# Nanobody design against the molybdopterin synthase sulfur carrier subunit

The nanobody covered a largely hydrophobic patch of β-sheet on its target, the molybdopterin synthase sulfur carrier subunit from Gammaproteobacteria, along with part of a neighbouring helix and the C-terminal tail. All structures and binding outcomes described here were predicted by computation, and none was measured.

Target sequence: MAFAMTINVLFFASLKEELGLESMTLDVHDSFCNRAELLELLQNKLGRERIAPLLMENVAIAVNQTIEKADFTVQTGDEVAFLPPITGG

Starting nanobody: QVQLQESGGGLVQAGGSLRLSCAASGTTLSSGLTGWYRQAPGKEREFVATIAVDGRKFYADSVKGRFTISRDNAKNTVYLQMNSLKPEDTAVYYCAVMLVEGGDSYYWGQGTQVTVSS

Structure prediction before any mutation:
């Protein structure tokens, strides 16, 4: 097995409760992985039904404590946090 | 009932600093996801910063490195320290809290105006 690169994934507030999970590590096979690839990896590991809350409109994703508005990439050692919608209403 | 009151806004020259405060009653801010949002004239409200129950902090890219969110649990107050202010930071700043226990409902303050002149 090639040396795996890992990221830490965190789930906050209602997402933590809905998933029943505060955090996990996720292996990334390349030196980077974009938003769509990240969600696909999570779906493969956790199952489509379990990650449905993460796919809801306006769920926020932060990489290393910065909220990403558009598409993004992650690298090994990054911390990726999922937060419920950060715009109120 | 939850009430949030912002203060600390005002007029400041570019490069200056302001500290915003958000005092809460009717809830404990450390029990929810508390943050700052802003809305400039003619624009949609945008996220600025938030602090989670465990104290972890998150920022919009446009303010990271210049703004710092913090919480004083004894005073039930959340702060936004804004340094190196730019004209594009001009907006009404709102405090909001989402309470973890009851789903994804946000409670909002009435806002405080920040104006940064060049």
């Amino acid at each position: 097995m090639a040396f795996a690169m890992t990221i830490n994934v965190l789930f906050f507030a209602s997402l933590k409760e809905e998933l029943g999970l505060e955090s996990m590590t996720l292996d990334v096979h390349d030196s980077f992985c974009n938003r769509a690839e990240l969600l696909e990896l999570l779906q493969n590991k956790l199952g489509r039904e379990r990650i449905a809350p993460l796919l809801m409109e306006n769920v926020a994703i932060a990489v290393n404590q910065t909220i990403e508005k558009a598409d993004f990439t992650v690298q090994t050692g990054d911390e990726v946090a999922f937060l419920p919608p950060i715009t109120g209403g | 009932q939850v009430q949030l009151q912002e203060s600390g806004g005002g007029l400041v020259q570019a490069g200056g600093s302001l500290r915003l405060s958000c005092a809460a009653s009717g809830t404990t801010l450390s029990s929810g996801l508390t943050g700052w949002y802003r809305q400039a004239p003619g624009k949609e409200r945008e996220f600025v910063a938030t602090i989670a129950v465990d104290g972890r902090k998150f920022y919009a890219d446009s303010v990271k490195g210049r703004f710092t969110i913090s919480r004083d649990n004894a005073k039930n107050t959340v702060y936004l320290q804004m340094n190196s202010l730019k004209p594009e930071d001009t907006a009404v700043y709102y405090c909001a809290v989402m309470l973890v226990e009851g789903g994804d409902s946000y409670y909002w303050g009435q806002g405080t105006q920040v104006t940064v002149s060049s």

Residues are numbered sequentially along each chain, without an antibody numbering scheme, and belong to the binder unless marked as the target's. Each round made substitutions in the parent, the best design up to that point, and was judged against it.

## Round 1: L33V/D54G/R56N

In the starting design, L33 in CDR1 lay against target L83 and P84. In CDR2, D54 grazed target F12, while R56 rested on that ring and formed a salt bridge with target E79.

Predicted binding was greatly reduced, and the parent was kept. The variant could not be placed reliably on the target. Shorter side chains may have given up hydrophobic contact and the charge pair, but their effects could not be separated.

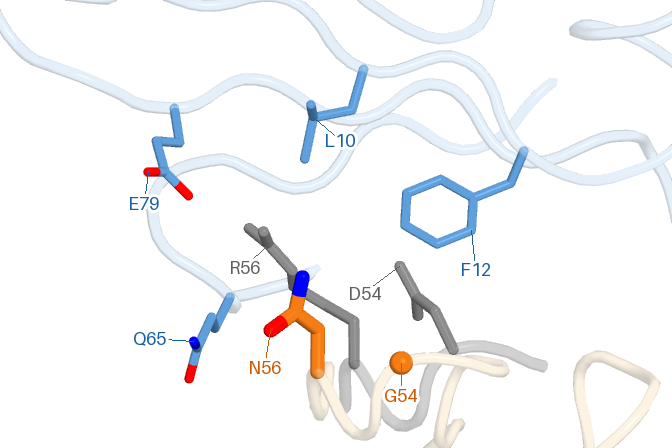
R56N and D54G beside target L10, F12, Q65 and E79, with old side chains gray, new ones orange and target residues blue. These views use one predicted model apiece and draw its polar contacts as dashes; the text counts only contacts that most of the models share.

## Round 2: Y59I/D104Y

Y59 in CDR2 made backbone-to-backbone hydrogen bonds with target Q65 and I67. D104 in CDR3 hydrogen-bonded to S14 in the target's helix.

Predicted affinity was far lower, with no dependable model of the complex. Backbone bonds need no particular side chain, so the old contacts offered little explanation at position 59. Tyrosine may have been too bulky at 104.

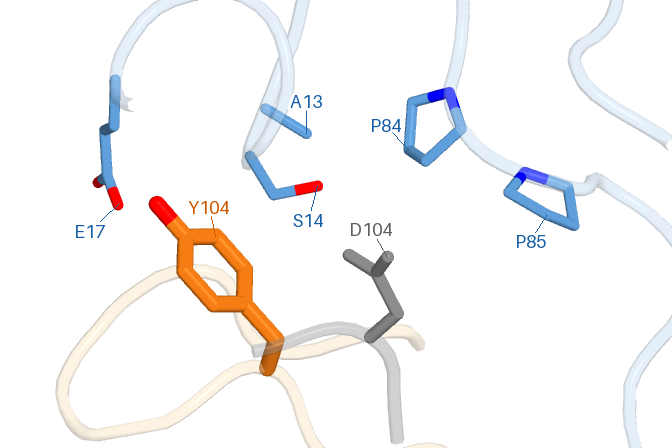
D104Y, laid onto the parent's pose, near target S14, E17 and P85.

## Round 3: L33A/R56S

L33 touched target L83 and P84, and R56 reached target F12 and E79.

The pair sharply reduced predicted binding and left the binder's placement uncertain. As in round 1, trimming both side chains probably removed useful nonpolar surface.

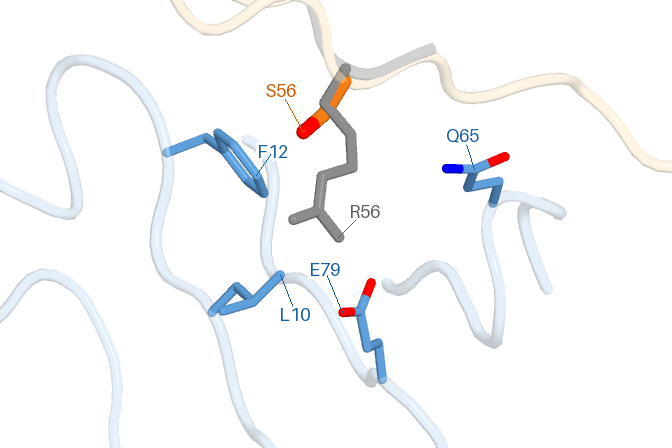
R56S beside target L10, F12, Q65 and E79.

## Round 4: F58M/Y106Q

F58 in CDR2 sat among target F12, A62, Q65, I67, A81 and L83. Y106 in CDR3 hydrogen-bonded to the backbone of target P85 and lay along target I86 and G88.

The variant had much lower predicted affinity, and no convincing complex emerged. Flexible methionine may have filled the sheet patch less well than a flat ring, although Y106Q could also have contributed.

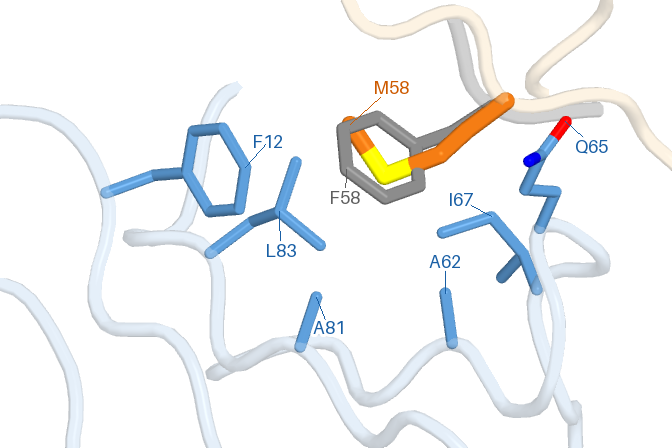
F58M among target F12, A62, Q65, I67, A81 and L83.

## Round 5: A52V/R56Y/D104T

A52 in CDR2 and R56 both contacted target F12, with R56 also pairing with target E79. D104 hydrogen-bonded to target S14.

Predicted binding improved, and this variant became the parent. V52 and Y56 both rested on target F12, while T104 made no lasting contact. D54 gained a salt bridge to target K16, framework E46 lost one to target K69, and L33 left target L83. Better nonpolar cover of target F12 plausibly outweighed the lost polar bonds, though no single substitution could be credited.

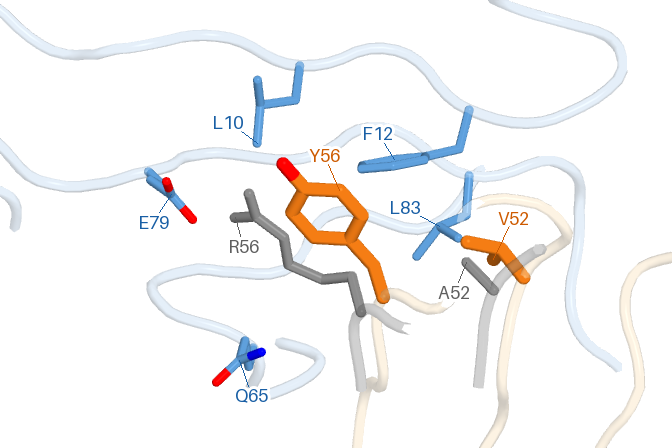
R56Y and A52V near target L10, F12, E79 and L83.

## Round 6: Y56M/F58S

Y56 leaned on target F12, and F58 occupied the adjoining sheet patch.

Predicted affinity fell steeply, with no reliable bound arrangement. Small, polar serine seemed the likelier cause, since it could hardly replace a phenyl ring on a hydrophobic surface.

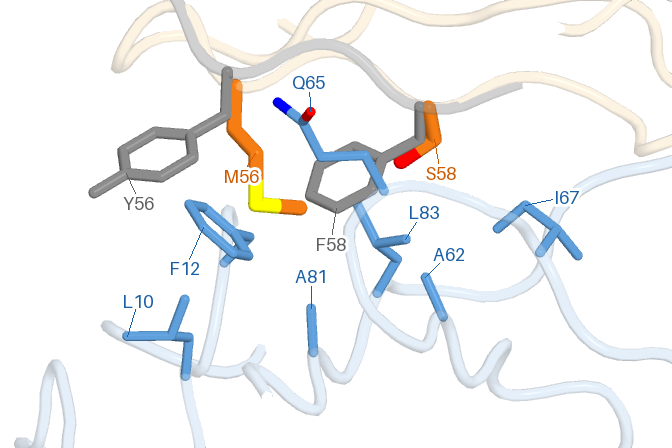
F58S and Y56M, laid onto the parent's pose, near target L10, F12, I67 and L83.

## Round 7: K57T/Y106N

K57 in CDR2 only brushed target Q65. In this parent, Y106 hydrogen-bonded to the backbone of target P85 and touched target T87.

Predicted affinity was higher, and both substitutions were carried forward. T57 hydrogen-bonded to target Q65, partly through backbone. N106 lay against target I86 and bonded to the backbone and side chain of target T87. Short polar groups apparently suited both sites.

Elsewhere, L33 reached target A13, Y56 reached target L10, and R45 bonded to the backbone of target G88. Contacts of Y37, F47 and D54 with target T87, I86 and K16, respectively, were lost.

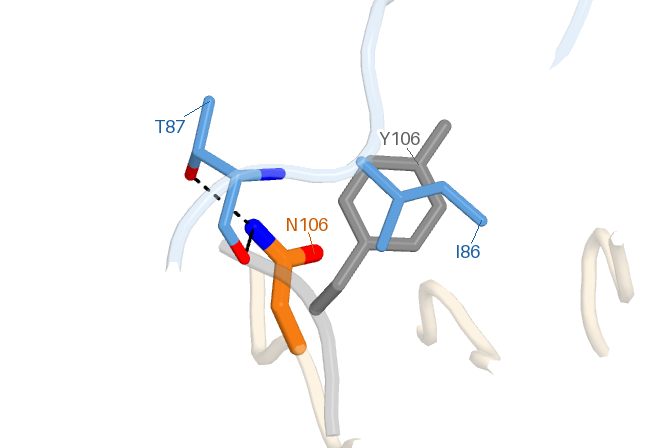
Y106N beside target I86 and T87, with the old binder laid onto the new pose.

## Round 8: Y56M/Y59H

Y56 covered target L10 and F12, while the backbone of Y59 paired with target Q65 and I67.

The result was improved predicted binding and a new parent. M56 lay against target L10 and Q65, H59 kept the backbone pairing, and T50 gained contact with target L83. Methionine's flexibility may have let CDR2 settle more closely. Its acceptance here also pointed to F58S as the main problem in round 6.

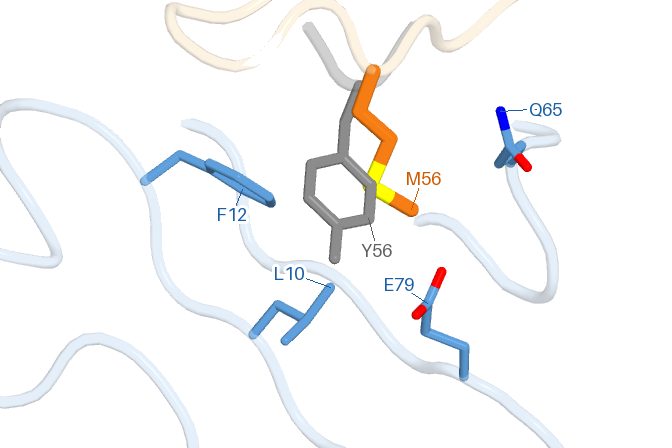
Y56M beside target L10, F12, Q65 and E79.

## Round 9: G35Y/M98L

G35 in CDR1 scarcely reached target I86. M98 in CDR3 spanned the target's helix and tail, touching its S14, P84 and I86.

Predicted binding was strongly reduced, so the round 8 design remained the parent. Y35 touched target I86 and hydrogen-bonded to the backbone of target P84, but L98 retained only target P84. Framework Y37 lost its bond to the backbone of target I86, and L33 and T50 also lost contacts. The added ring may have displaced the tail, while leucine lacked methionine's reach.

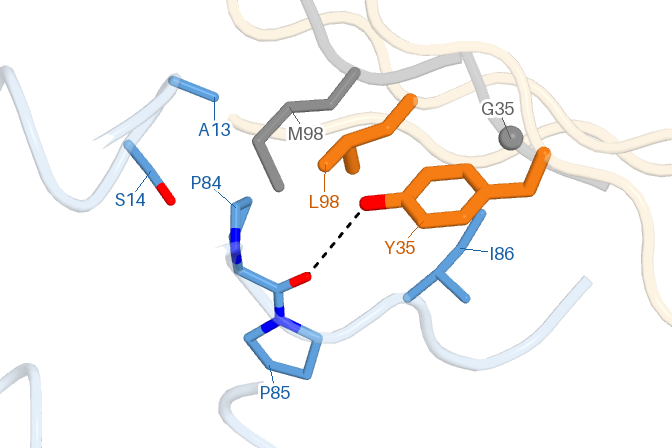
M98L and G35Y near target S14, P84 and I86.

## Round 10: T57H/M98W

T57 made a backbone hydrogen bond with target Q65, and M98 lay among target S14, P84 and I86.

This pair gave far lower predicted affinity. H57 preserved the bond, but W98 only skimmed target P85 and I86, and L33 lost target A13 and I86. The E46 salt bridge to target K69, which had returned in the parent, also disappeared. The rigid indole probably fitted poorly between helix and tail.

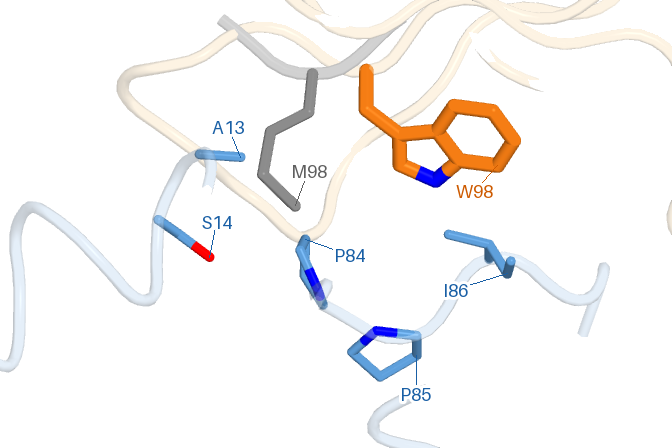
M98W near target S14, P84, P85 and I86.

## Round 11: F58L/V100T

F58 filled the sheet patch, and V100 in CDR3 touched target A13, S14 and E17.

A large drop in predicted binding followed. L58 kept target A62, Q65 and L83 but missed target F12, I67 and A81, while T100 lost target E17. Hydrogen bonds from Y37 and T57 and the T50 contact went too. Leucine, though hydrophobic, appeared too small to span the patch.

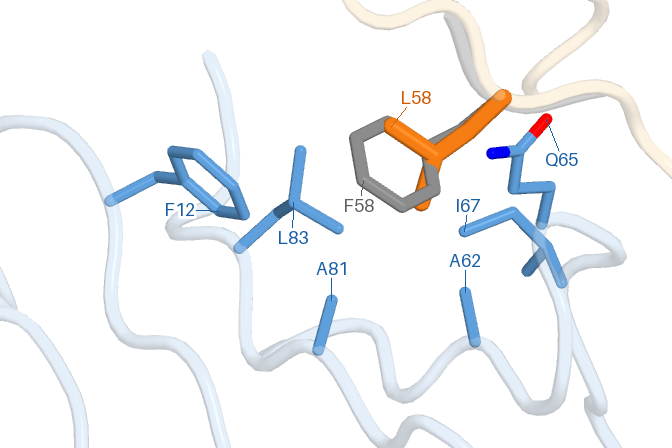
F58L among target F12, A62, Q65, I67, A81 and L83.

## Round 12: G35M/V52Y/F58Y

G35 lay at the edge of target I86, V52 touched target F12, and F58 sat on the sheet.

Predicted affinity was much lower, and the complex could not be modelled with confidence. All three side chains grew, which suggested crowding. The Y58 hydroxyl may also have been unwelcome in a mostly nonpolar site.

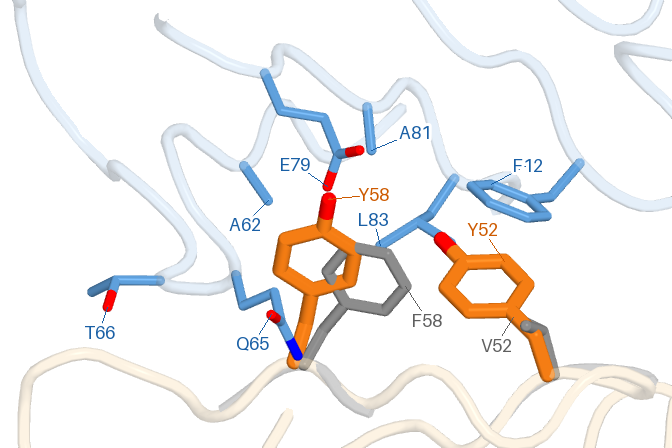
F58Y and V52Y, laid onto the parent's pose, near target F12, A62, A81 and L83.

## Round 13: G35L/T50A/T57Y

G35 made marginal contact with target I86, T50 in CDR2 rested on target L83, and T57 had its backbone bond with target Q65.

Predicted binding was reduced, though less severely than in round 12. L35 met target I86 and Y57 kept the bond, but A50 had no stable contact. L33, Y37 and A96 each lost an interaction with target I86, so filling position 35 may have pushed that residue away from its other partners.

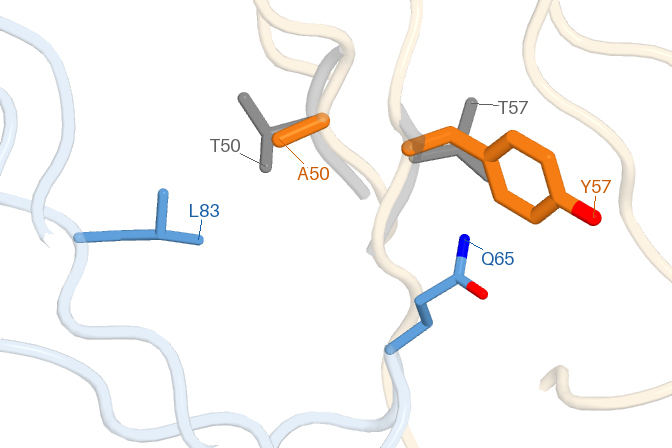
T57Y and T50A beside target Q65 and L83.

## Round 14: M98D/V100L

M98 contacted target S14, P84 and I86, next to V100 on target A13, S14 and E17.

Together the substitutions lowered predicted affinity greatly. D98 touched only target I86, and L100 only target A13. L33 lost target A13, and T50 lost target L83. A short, charged side chain was probably a poor match for the nonpolar surroundings of position 98.

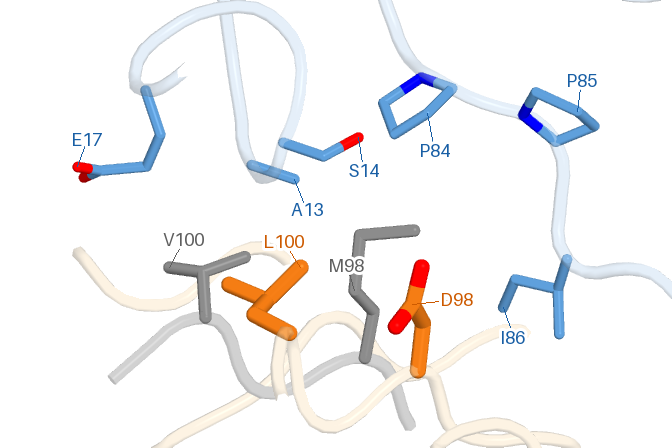
M98D and V100L near target A13, S14, E17, P84 and I86.

## Round 15: V52F/A96F/T104Y

V52 sat against target F12. In CDR3, A96 touched target I86 and T104 grazed target S14.

Predicted binding was far weaker, with no trustworthy placement of the binder. Three new aromatic rings may have overfilled the interface, but the blame could not be assigned to any one.

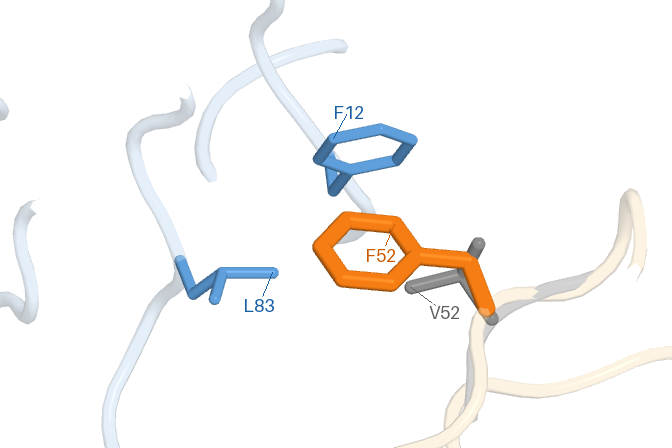
V52F, laid onto the parent's pose, beside target F12 and L83.

## Round 16: M98Y/N106D

M98 bridged the target's helix and tail, while N106 touched target I86 and hydrogen-bonded to target T87.

Predicted affinity dropped markedly. Y98 hardly reached target I86, D106 made no persistent contact, and L33 and Y37 also lost interactions. Tyrosine may have been too bulky, like tryptophan before it. Aspartate adds charge and lacks asparagine's side-chain hydrogen-bond donor, which could explain the loss at target T87.

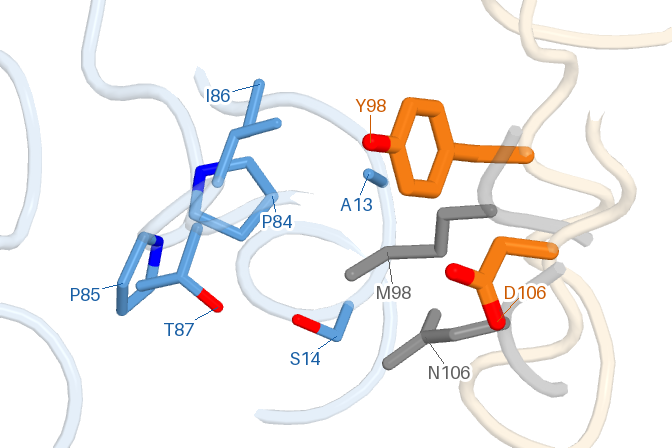
M98Y and N106D near target S14, P84, I86 and T87.

## Round 17: L33P/V52F

L33 lay among target A13, P84 and I86, and V52 touched target F12.

The variant showed greatly reduced predicted binding and no well-defined complex. Proline may have distorted the CDR1 backbone. As in rounds 12 and 15, an aromatic residue at 52 accompanied the loss, though it was never tested alone.

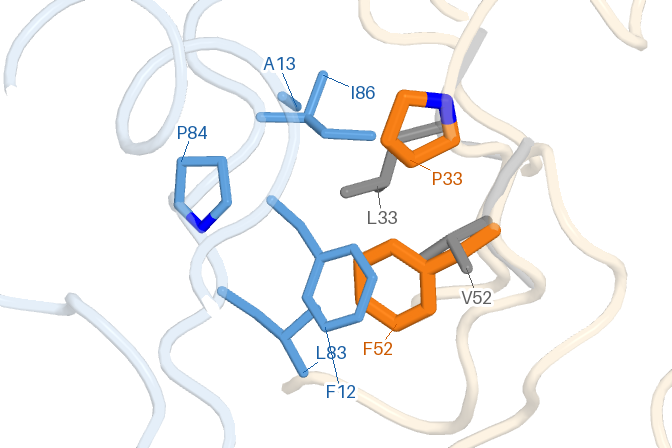
L33P and V52F, laid onto the parent's pose, near target F12, A13, P84 and I86.

## Round 18: L33I/G35Y

L33 contacted target A13, P84 and I86, the last of which G35 just brushed.

Predicted affinity was far below the parent's. I33 kept only target A13. Y35 again touched target I86 and bonded to the backbone of target P84, while Y37 and N106 lost their bonds to the tail's backbone and T50 lost target L83. The resemblance to round 9 suggested that Y35 made its contacts at its neighbours' expense.

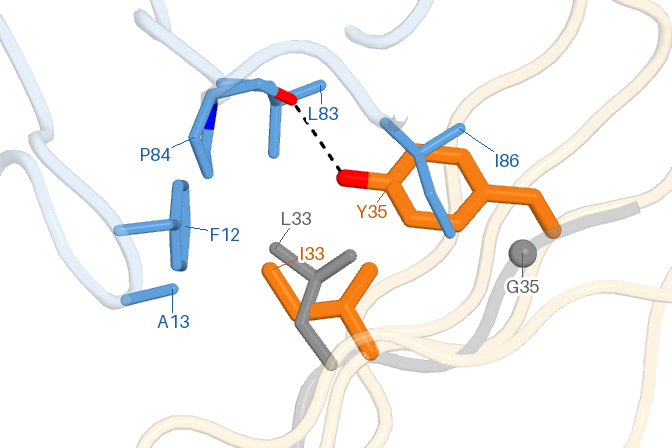
L33I and G35Y near target A13, L83, P84 and I86.

## Round 19: L33I/V52Q/T104I

L33 linked target A13 with target P84 and I86, V52 rested on target F12, and T104 lightly touched target S14.

Predicted binding was heavily reduced. Q52 and I104 kept their predecessors' contacts, but I33 again reached only target A13. T50 lost target L83, and V100 lost target A13 and S14. Isoleucine branches closer to the backbone than leucine, which may have kept it from reaching the tail.

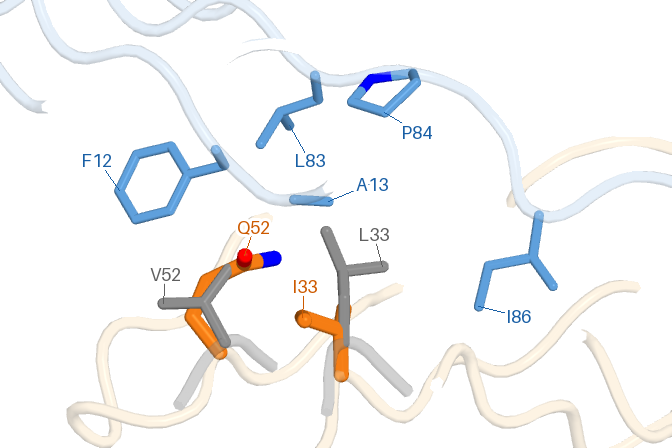
L33I and V52Q near target F12, A13, P84 and I86.

## The final design

The best design came from round 8 and carried A52V/R56M/K57T/Y59H/D104T/Y106N, accumulated over rounds 5, 7 and 8. Its predicted affinity was far higher than the starting design's, and its interface was modelled with confidence.

Final sequence: QVQLQESGGGLVQAGGSLRLSCAASGTTLSSGLTGWYRQAPGKEREFVATIVVDGMTFHADSVKGRFTISRDNAKNTVYLQMNSLKPEDTAVYYCAVMLVEGGTSNYWGQGTQVTVSS

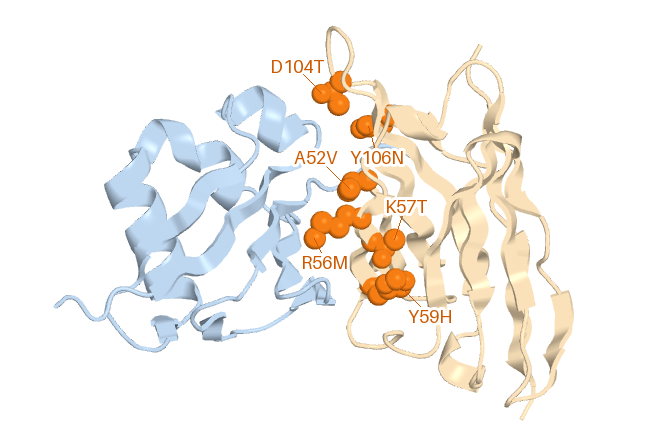
The final complex, with the target pale blue, the binder pale orange and side chains that differ from the start as orange spheres.

## What this target wants from a binder

On the target's sheet, the predictions favored phenylalanine at 58, flanked by compact V52 on target F12, flexible M56 on target L10 and T50 on target L83. The salt bridge to target E79 was dispensable. Positions 57 and 59 bonded mainly through backbone, with threonine and histidine in the best combination.

At the helix and tail, they favored the nonpolar set L33, A96, M98 and V100, glycine at 35 to leave room for target I86, and a neutral amide at 106 for target T87. Framework Y37, R45 and W108 added hydrogen bonds to the tail's backbone.

The predictions argued against replacing F58, M98 or L33, even with similar residues, and against bulk at 35, aromatic rings at 52 and acidic side chains at 98 or 106. Because substitutions always came in groups, each of these preferences remained an inference.